# Reading a minibinder's interface with RecX, one round at a time

The target is regulatory protein RecX from Muribaculaceae, possibly a single domain of it: MTKKEFEERTGYTIPEDRYKEIEAMYLEAGEGIDKDAFCKDFKHHSDSVLLYRYYQQSTNLKEKLDDLRAERLETARLLIKEAADIDSATLRNQAIKLLGHKTYLREKIKLGIEFDAYDYELVTEFL

The starting design is a 64-residue minibinder: MSEIQRRLAAVLPRYLDFIDSGDEDPEVDRRLKRQLRRLVKEAIREYEEREAAEDREARRRFGN

Co-folded model of the target and the binder:
Amino acid sequence: MTKKEFEERTGYTIPEDRYKEIEAMYLEAGEGIDKDAFCKDFKHHSDSVLLYRYYQQSTNLKEKLDDLRAERLETARLLIKEAADIDSATLRNQAIKLLGHKTYLREKIKLGIEFDAYDYELVTEFL
Amino acid sequence: MSEIQRRLAAVLPRYLDFIDSGDEDPEVDRRLKRQLRRLVKEAIREYEEREAAEDREARRRFGN
């Protein structure tokens, strides 16, 4: 959407710097947002509300997803360690459910933990 | 950690990265698989020998 197009749809006249902020909000709303719907939202809400709504939602969801991924990885690493310490197939299987076979093997190597017979069997499944 | 396990720890991540990259070079695939199969076979033999030795020690200390 262009600055002229936005000004035509809203009836506002705005500086270039201001339009770049609005364009960022429009692009952050993503594919499929209708130009008329976006411009209608702008006419009904202050730009501070619009910027906060679209940008914060996208950023907040990204941060939450990254945090959940990190938490899952750390939980699985703890399970790998404990499974080796107490020789637990149950805890190992839980770590595999969280990571999948490839990532489980990678993380076990990173932790410096020796492979057992089950781990060697997993390796042969890739060969 | 044994030398065999150390070598496996060096080679396996390379093969997993190769698979994940989507690279399908058949020469690299064949070479890494062959190397891994040999290392895994040796590692299993080493593991079984260690288990057998531990079992003999347990029988000696606690009887049959």

The site on the target is largely hydrophobic, with charged edges. Leu105, Ile109, Phe115, Tyr120, Val123, Phe126 and Leu127 supply the nonpolar surface, flanked by basic Lys102 and Arg106 and by a loop carrying acidic Glu114 and Asp116.

The binder covers this site with two helices. Helix 1 lays Leu8, Leu12 and Leu16 on the hydrophobic surface and pairs Asp17 and Asp20 with the basic edge. Helix 2 runs from the target's Leu127 past Tyr120 to the acidic loop.

All the structures and binding changes described here are computed predictions, not laboratory observations. Each round makes one or more swaps in the baseline, the best design up to that point.

## Round 1: R37V

The R37V variant is likely to bind the target less avidly than the starting baseline. On binder helix 2, Arg37 rests against the target's Leu127 and hydrogen-bonds to its backbone. Valine keeps the packing, but its side chain has no hydrogen-bond donor, which probably explains the loss. Binder Tyr47 also loses touch with target Asp116. Arg37 stays.

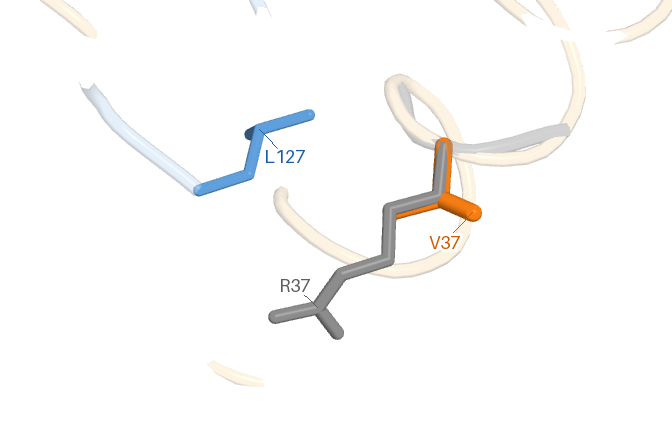
R37V beside target Leu127, with the old side chain in gray, the new one in orange and the target in blue. These views use one predicted model apiece and draw its polar contacts as dashes; the description keeps to bonds found in a majority of the models.

## Round 2: L16F

Predicted binding after L16F is stronger. Leu16, on binder helix 1, lies against the target's Lys102, Arg106 and Phe126, and its backbone hydrogen-bonds to Arg106. Phenylalanine keeps all of this and also reaches target Leu105. The larger ring seems to fill the space better, even though binder Tyr15 loses its packing against target Phe126. L16F joins the baseline.

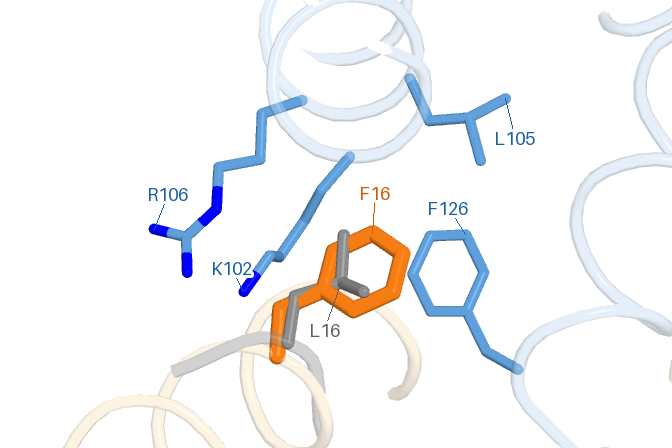
L16F among target Lys102, Leu105, Arg106 and Phe126.

## Round 3: A9Q

With A9Q, modelled binding improves. Ala9, on binder helix 1, touches only the target's Ile109. Glutamine keeps that contact, extends to target Phe115 and hydrogen-bonds to the backbone of target Ile113. Binder Gln5 now meets that same phenylalanine. Loops often leave backbone groups free to pair, and glutamine appears to have the reach to use one. The swap is carried forward.

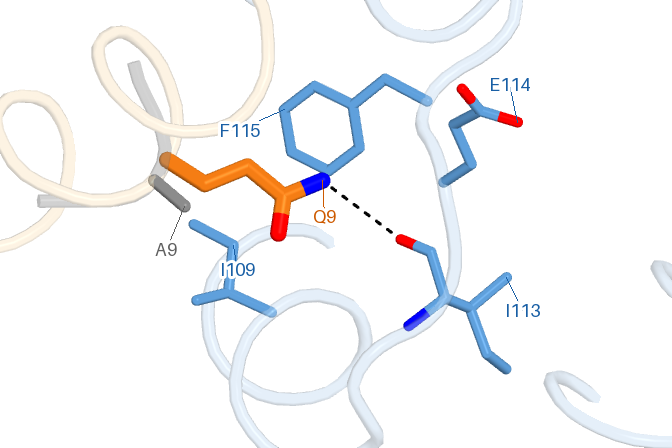
A9Q with target Ile109, Ile113, Glu114 and Phe115.

## Round 4: M1N, Q5K, Q9I and K33I

Together, M1N, Q5K, Q9I and K33I in the binder are expected to lower affinity for the target sharply. In the baseline, binder Met1 touches target Glu114, and binder Lys33 touches target Leu127. The binder's Gln5 and Gln9 hydrogen-bond to the target's loop backbone, and Gln5 also bonds to target Tyr120.

The variant cannot be placed reliably on the target, so its contacts are unknown. Losing the glutamines' bonds is a plausible cost, but no single swap can be blamed. None is kept.

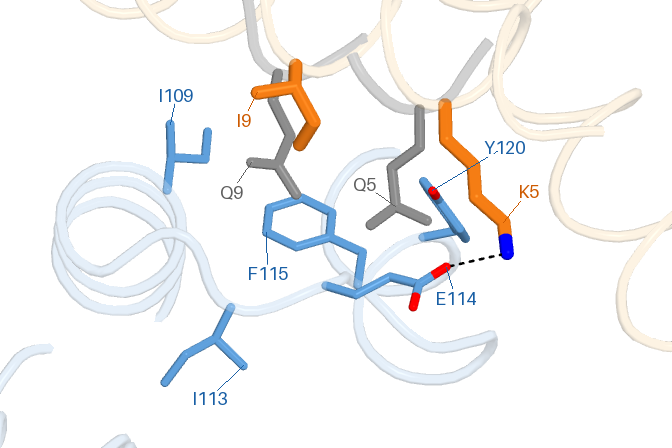
Q5K and Q9I near target Ile109, Ile113, Glu114, Phe115 and Tyr120.

## Round 5: L8H

For this binder, L8H is predicted to hinder binding severely. Leu8, on binder helix 1, sits against the target's Tyr120, and histidine touches both Tyr120 and Phe115. Helix 2 gains some contact too, but binder Gln9 loses target Phe115 and binder Leu12 loses target Leu105. A polar ring may fit poorly among the present neighbours, although the contacts do not explain so large a drop. The baseline is unchanged.

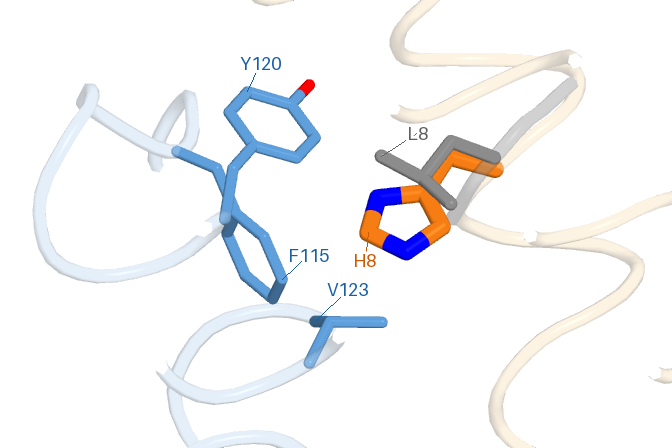
L8H beside target Phe115, Tyr120 and Val123.

## Round 6: D17K

Against the baseline, the D17K variant loses on predicted affinity. Asp17, on binder helix 1, forms a salt bridge with the target's Arg106, whereas lysine only grazes it. Packing shifts elsewhere, but the simplest reading is electrostatic: an attractive pair gives way to two neighbouring positive charges. Asp17 stays.

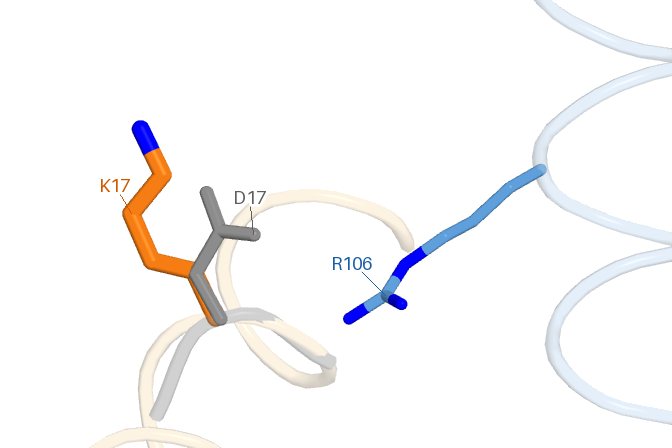
D17K next to target Arg106.

## Round 7: I44A

The I44A variant is likely to bind the target about as well as the baseline. Ile44, on binder helix 2, contacts the target's Tyr120, and the much smaller alanine still does. Among other small gains, binder Val40 now reaches that ring too, perhaps making up for the lost bulk. With no clear advantage, the swap is not adopted in this round.

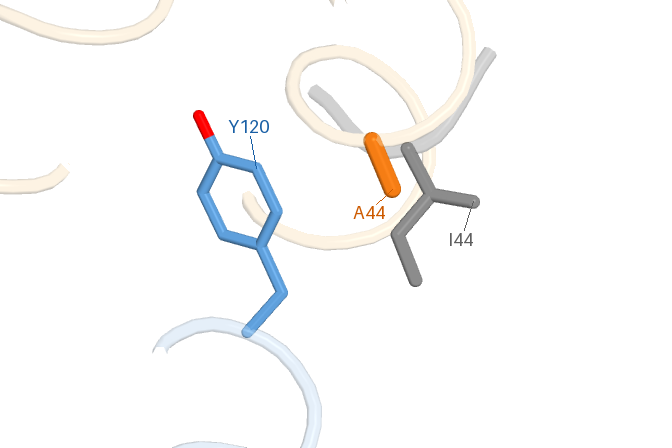
I44A next to target Tyr120.

## Round 8: E48A

Computed binding after E48A is about the same. Neither glutamate nor alanine at this position on binder helix 2 makes a lasting contact with the target, so removing the charge presumably leaves the interface undisturbed. The baseline keeps Glu48.

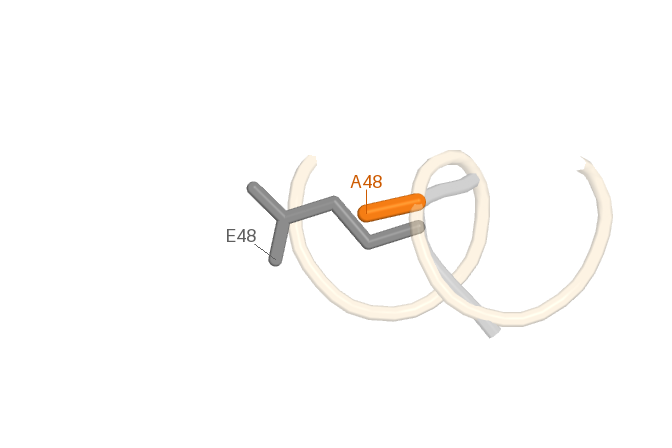
E48A, with no target residue close enough to be drawn.

## Round 9: A43S

With A43S, predicted binding holds steady. Ala43, on binder helix 2, lies against the target's Tyr120, and serine does likewise. Its added hydroxyl finds no hydrogen-bond partner on the target, and either small side chain seems to fit. Ala43 stays.

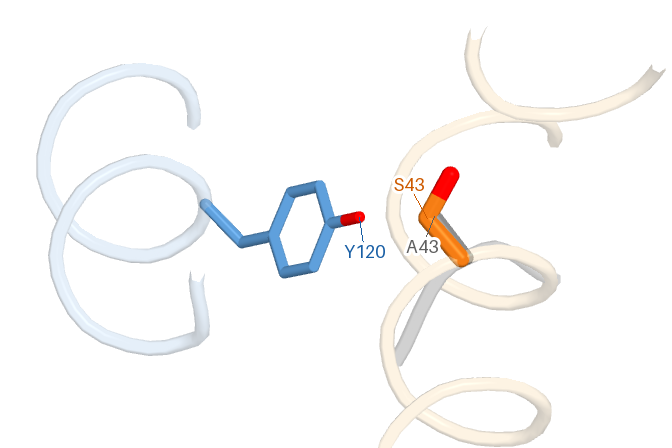
A43S beside target Tyr120.

## Round 10: L8F

L8F in the binder is expected to lower affinity for the target. Where leucine touches the target's Tyr120, phenylalanine also reaches Phe115 and Val123. However, binder Met1 lets go of target Glu114, and binder Gln5 trades its packing and backbone bond with target Phe115 for a hydrogen bond to that glutamate.

Like histidine in round 5, a ring here may crowd its present neighbours, so extra contact at one position need not help the whole interface. The swap is dropped.

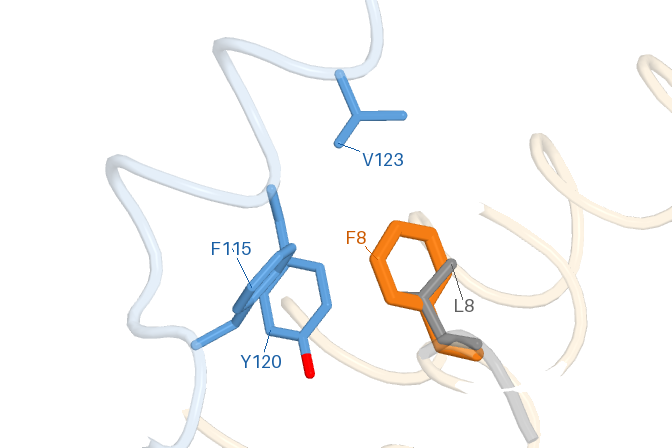
L8F among target Phe115, Tyr120 and Val123.

## Round 11: Q9R

For this binder, Q9R hinders modelled binding. Arginine keeps the hydrogen bond to the backbone of target Ile113 and adds one to that of Ile109, but lacks glutamine's packing against target Phe115. Binder Gln5 also loses its hold on that phenylalanine, and binder Met1 leaves target Glu114. Glutamine may offer a better length for this loop than either short alanine or long, charged arginine. Gln9 stays.

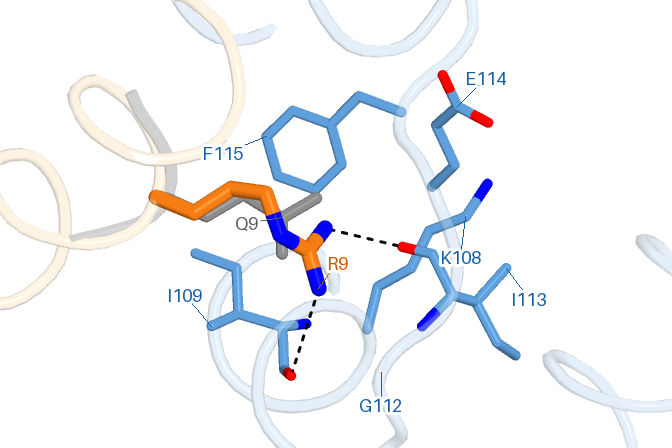
Q9R with target Ile109, Ile113, Phe115 and their neighbours.

## Round 12: Y15T

Against the baseline, the Y15T variant loses heavily on computed affinity. Tyr15, on binder helix 1, only brushes the target's Phe126 and Leu127, and threonine makes no consistent contact, so direct interactions hardly account for the drop.

Farther along the helix, binder Gln5 and Gln9 both disengage from target Phe115. Tyrosine may support the binder's own shape, or β-branched threonine, a poorer helix former, may unsettle it. Tyr15 is retained.

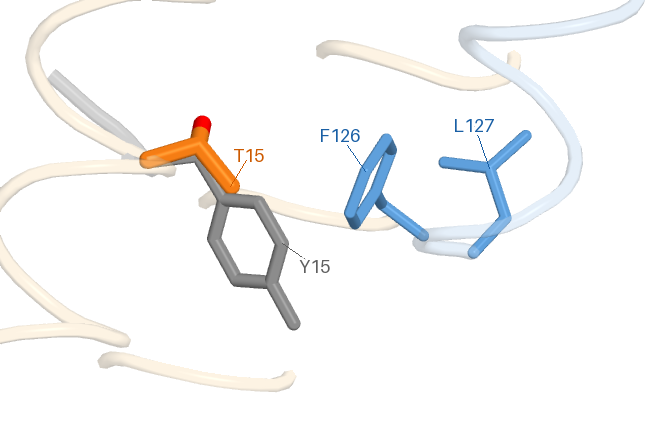
Y15T near target Phe126 and Leu127.

## Round 13: Q9M, F16M, K33M and R50K

The variant carrying Q9M, F16M, K33M and R50K is likely to bind the target far less avidly than the baseline. It yields no trustworthy bound arrangement, so we know only what is replaced. The binder gives up Gln9's amide and Phe16's ring, along with Lys33 beside target Leu127 and Arg50 paired with target Glu114. Undoing the gains of rounds 2 and 3 could contribute, but the effects cannot be separated. All four swaps are discarded.

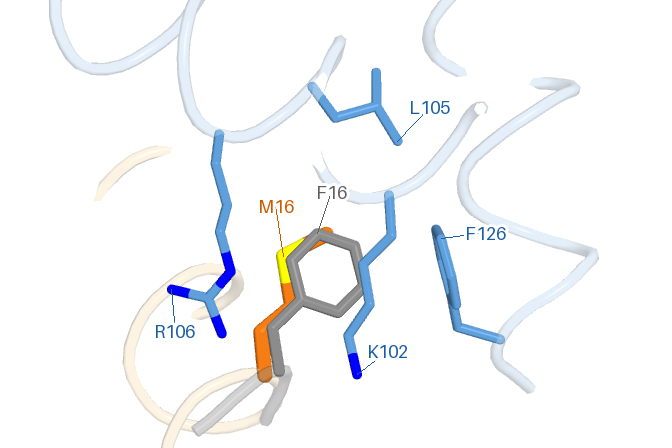
F16M with target Lys102, Leu105, Arg106 and Phe126.

## Round 14: Q5F, Y15M, D17N and R37H

Binding after Q5F, Y15M, D17N and R37H is predicted to be weaker. Binder Phe5 spreads over the target's Ile109 and Gly112 through Phe115, but cannot make glutamine's side-chain hydrogen bonds. Nearby, binder Gln9 loses its bond to target Ile113. Binder Met15 only skims target Phe126.

Binder Asn17 offers target Arg106 a hydrogen bond in place of a salt bridge, and binder His37 touches target Leu127 without bonding to its backbone. Together, these polar losses may outweigh the gains, which include new contacts from binder Ser2 and Ile4. The baseline stands.

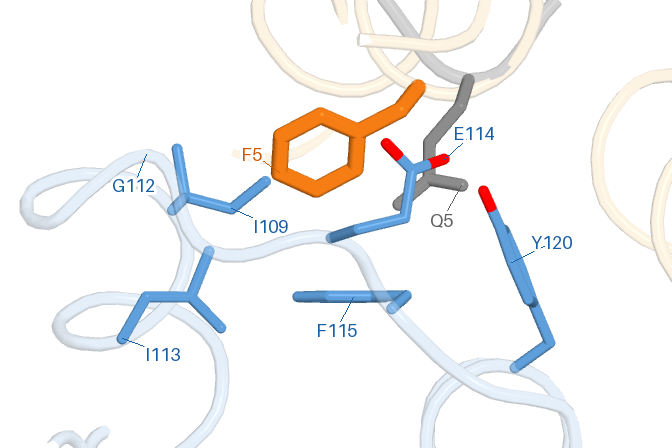
Q5F with target Ile109, Gly112 through Phe115, and Tyr120.

## Round 15: L8H, V40T, I44A and Y47L

With L8H, V40T, I44A and Y47L, predicted binding improves. All four new residues touch the target's Tyr120. Binder His8 also reaches target Phe115, while binder Ala44 keeps isoleucine's contact. Binder Thr40 retains valine's packing against target Val123, and binder Leu47 meets target Asp116 as well as the Ala117 that tyrosine touched. The binder's Met1 and Gln5 loosen their hold on the target loop.

Alone, L8H is strongly unfavorable in the predictions and I44A is neutral, so the effect of a swap appears to depend on its surroundings. Perhaps smaller or more polar neighbours on helix 2 accommodate histidine, but V40T and Y47L are untested alone, and the credit belongs to the set. All four enter the baseline.

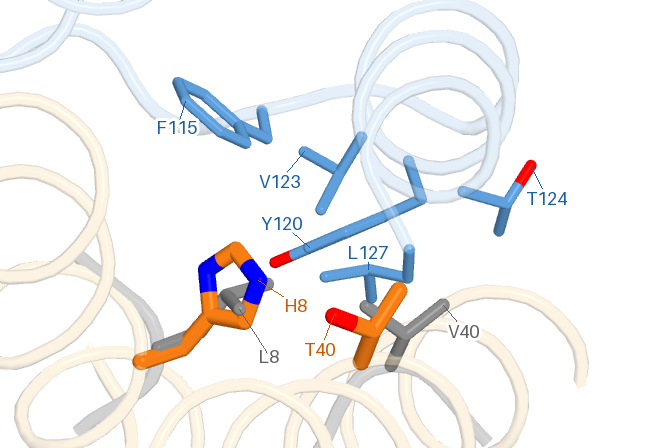
V40T and L8H with target Phe115, Tyr120, Val123, Thr124 and Leu127.

## Round 16: L12Y

L12Y in the binder is expected to lower affinity for the target greatly. Leu12, on binder helix 1, nestles among the target's Ile109, Phe115 and Val123. On the target side, tyrosine gives up Phe115, picks up Leu105 and Arg106, and hydrogen-bonds to the backbone of Lys102.

Meanwhile, binder Phe16 loses its packing against target Leu105 and its backbone bond to target Arg106. The tyrosine is probably too large, intruding on space its neighbour already uses well. Leu12 stays.

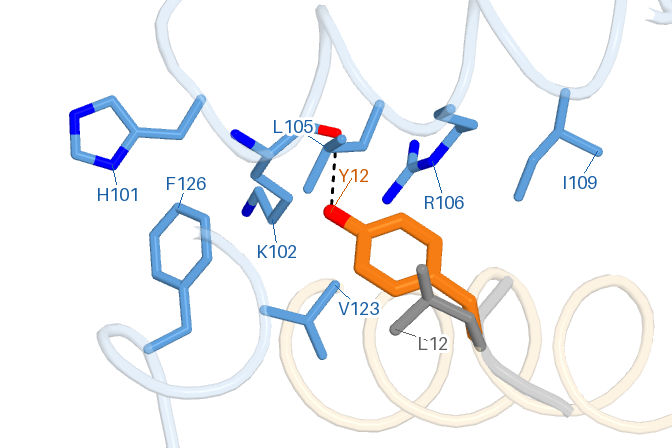
L12Y among target residues including Lys102, Leu105, Arg106, Ile109 and Val123.

## Round 17: R61L

For this binder, R61L is predicted to be binding-neutral. The position lies near the far end of binder helix 2, where neither arginine nor leucine stays in touch with the target. The added hydrophobic group presumably has no target surface to cover, and the swap is not kept.

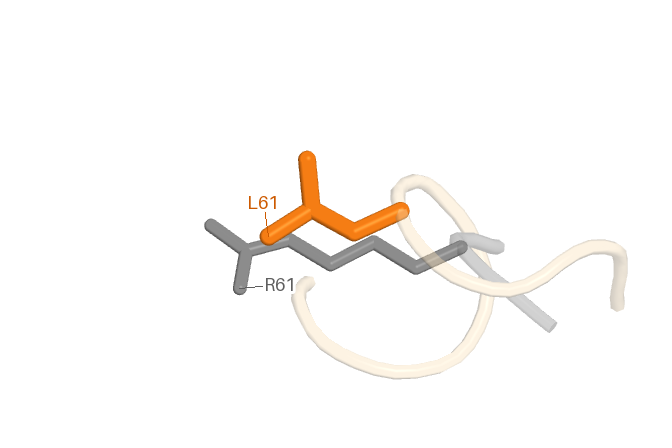
R61L, with no target residue near enough to appear.

## Round 18: R50K

Against the baseline, the R50K variant roughly ties on modelled affinity. Arg50, on binder helix 2, forms a salt bridge with the target's Glu114, while lysine holds no persistent contact. The bridge seems to add little, perhaps because water competes for charges at the rim of the site. Arg50 stays.

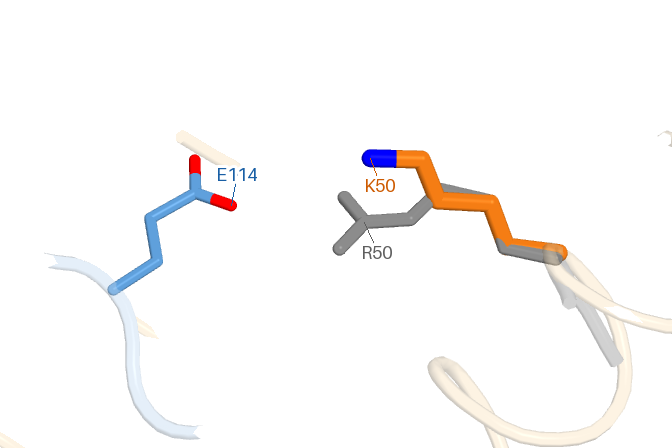
R50K near target Glu114.

## What this target wants from a binder

The best design overall comes from round 15: MSEIQRRHQAVLPRYFDFIDSGDEDPEVDRRLKRQLRRLTKEAARELEEREAAEDREARRRFGN

It carries L8H, A9Q, L16F, V40T, I44A and Y47L. It is predicted to bind far better than the starting design, and its interface is modelled with confidence.

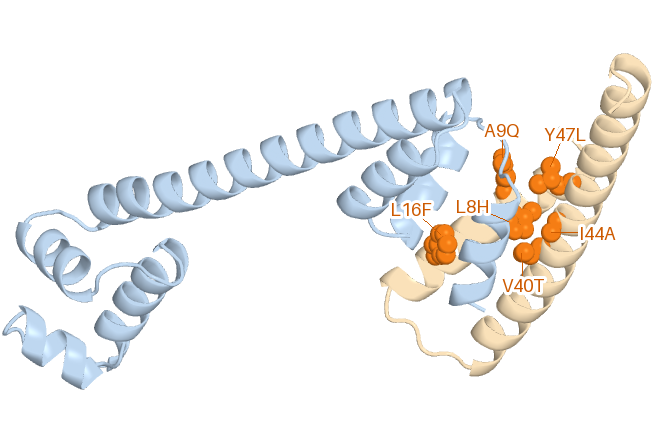
The whole final complex, with the target in pale blue, the binder in pale orange and the side chains that differ from the start as orange spheres.

The predictions favor a hydrophobic centre with carefully matched sizes. On binder helix 1, that means leucine at 12, against target Ile109, Phe115 and Val123, and phenylalanine at 16, reaching target Leu105 and Phe126. They also favor keeping binder Tyr15, despite its scant direct contact.

Around that centre, the favored polar groups are glutamine at binder position 9, aspartate at 17 facing target Arg106, and arginine at 37 bonding to the backbone of target Leu127. In the final model, binder Gln9 retains only its contact with target Ile109, so its earlier hydrogen bond may not be essential. Binder Asp20 also pairs with the basic edge, but is never varied.

Around target Tyr120, the predictions favor binder His8, Thr40, Ala44 and Leu47 as a group. They disfavor introducing a ring at binder position 8 alone, tyrosine at 12, threonine at 15, valine at 37 and a positive charge at 9 or 17. The swaps tried at binder positions 43, 48, 50 and 61 make little predicted difference.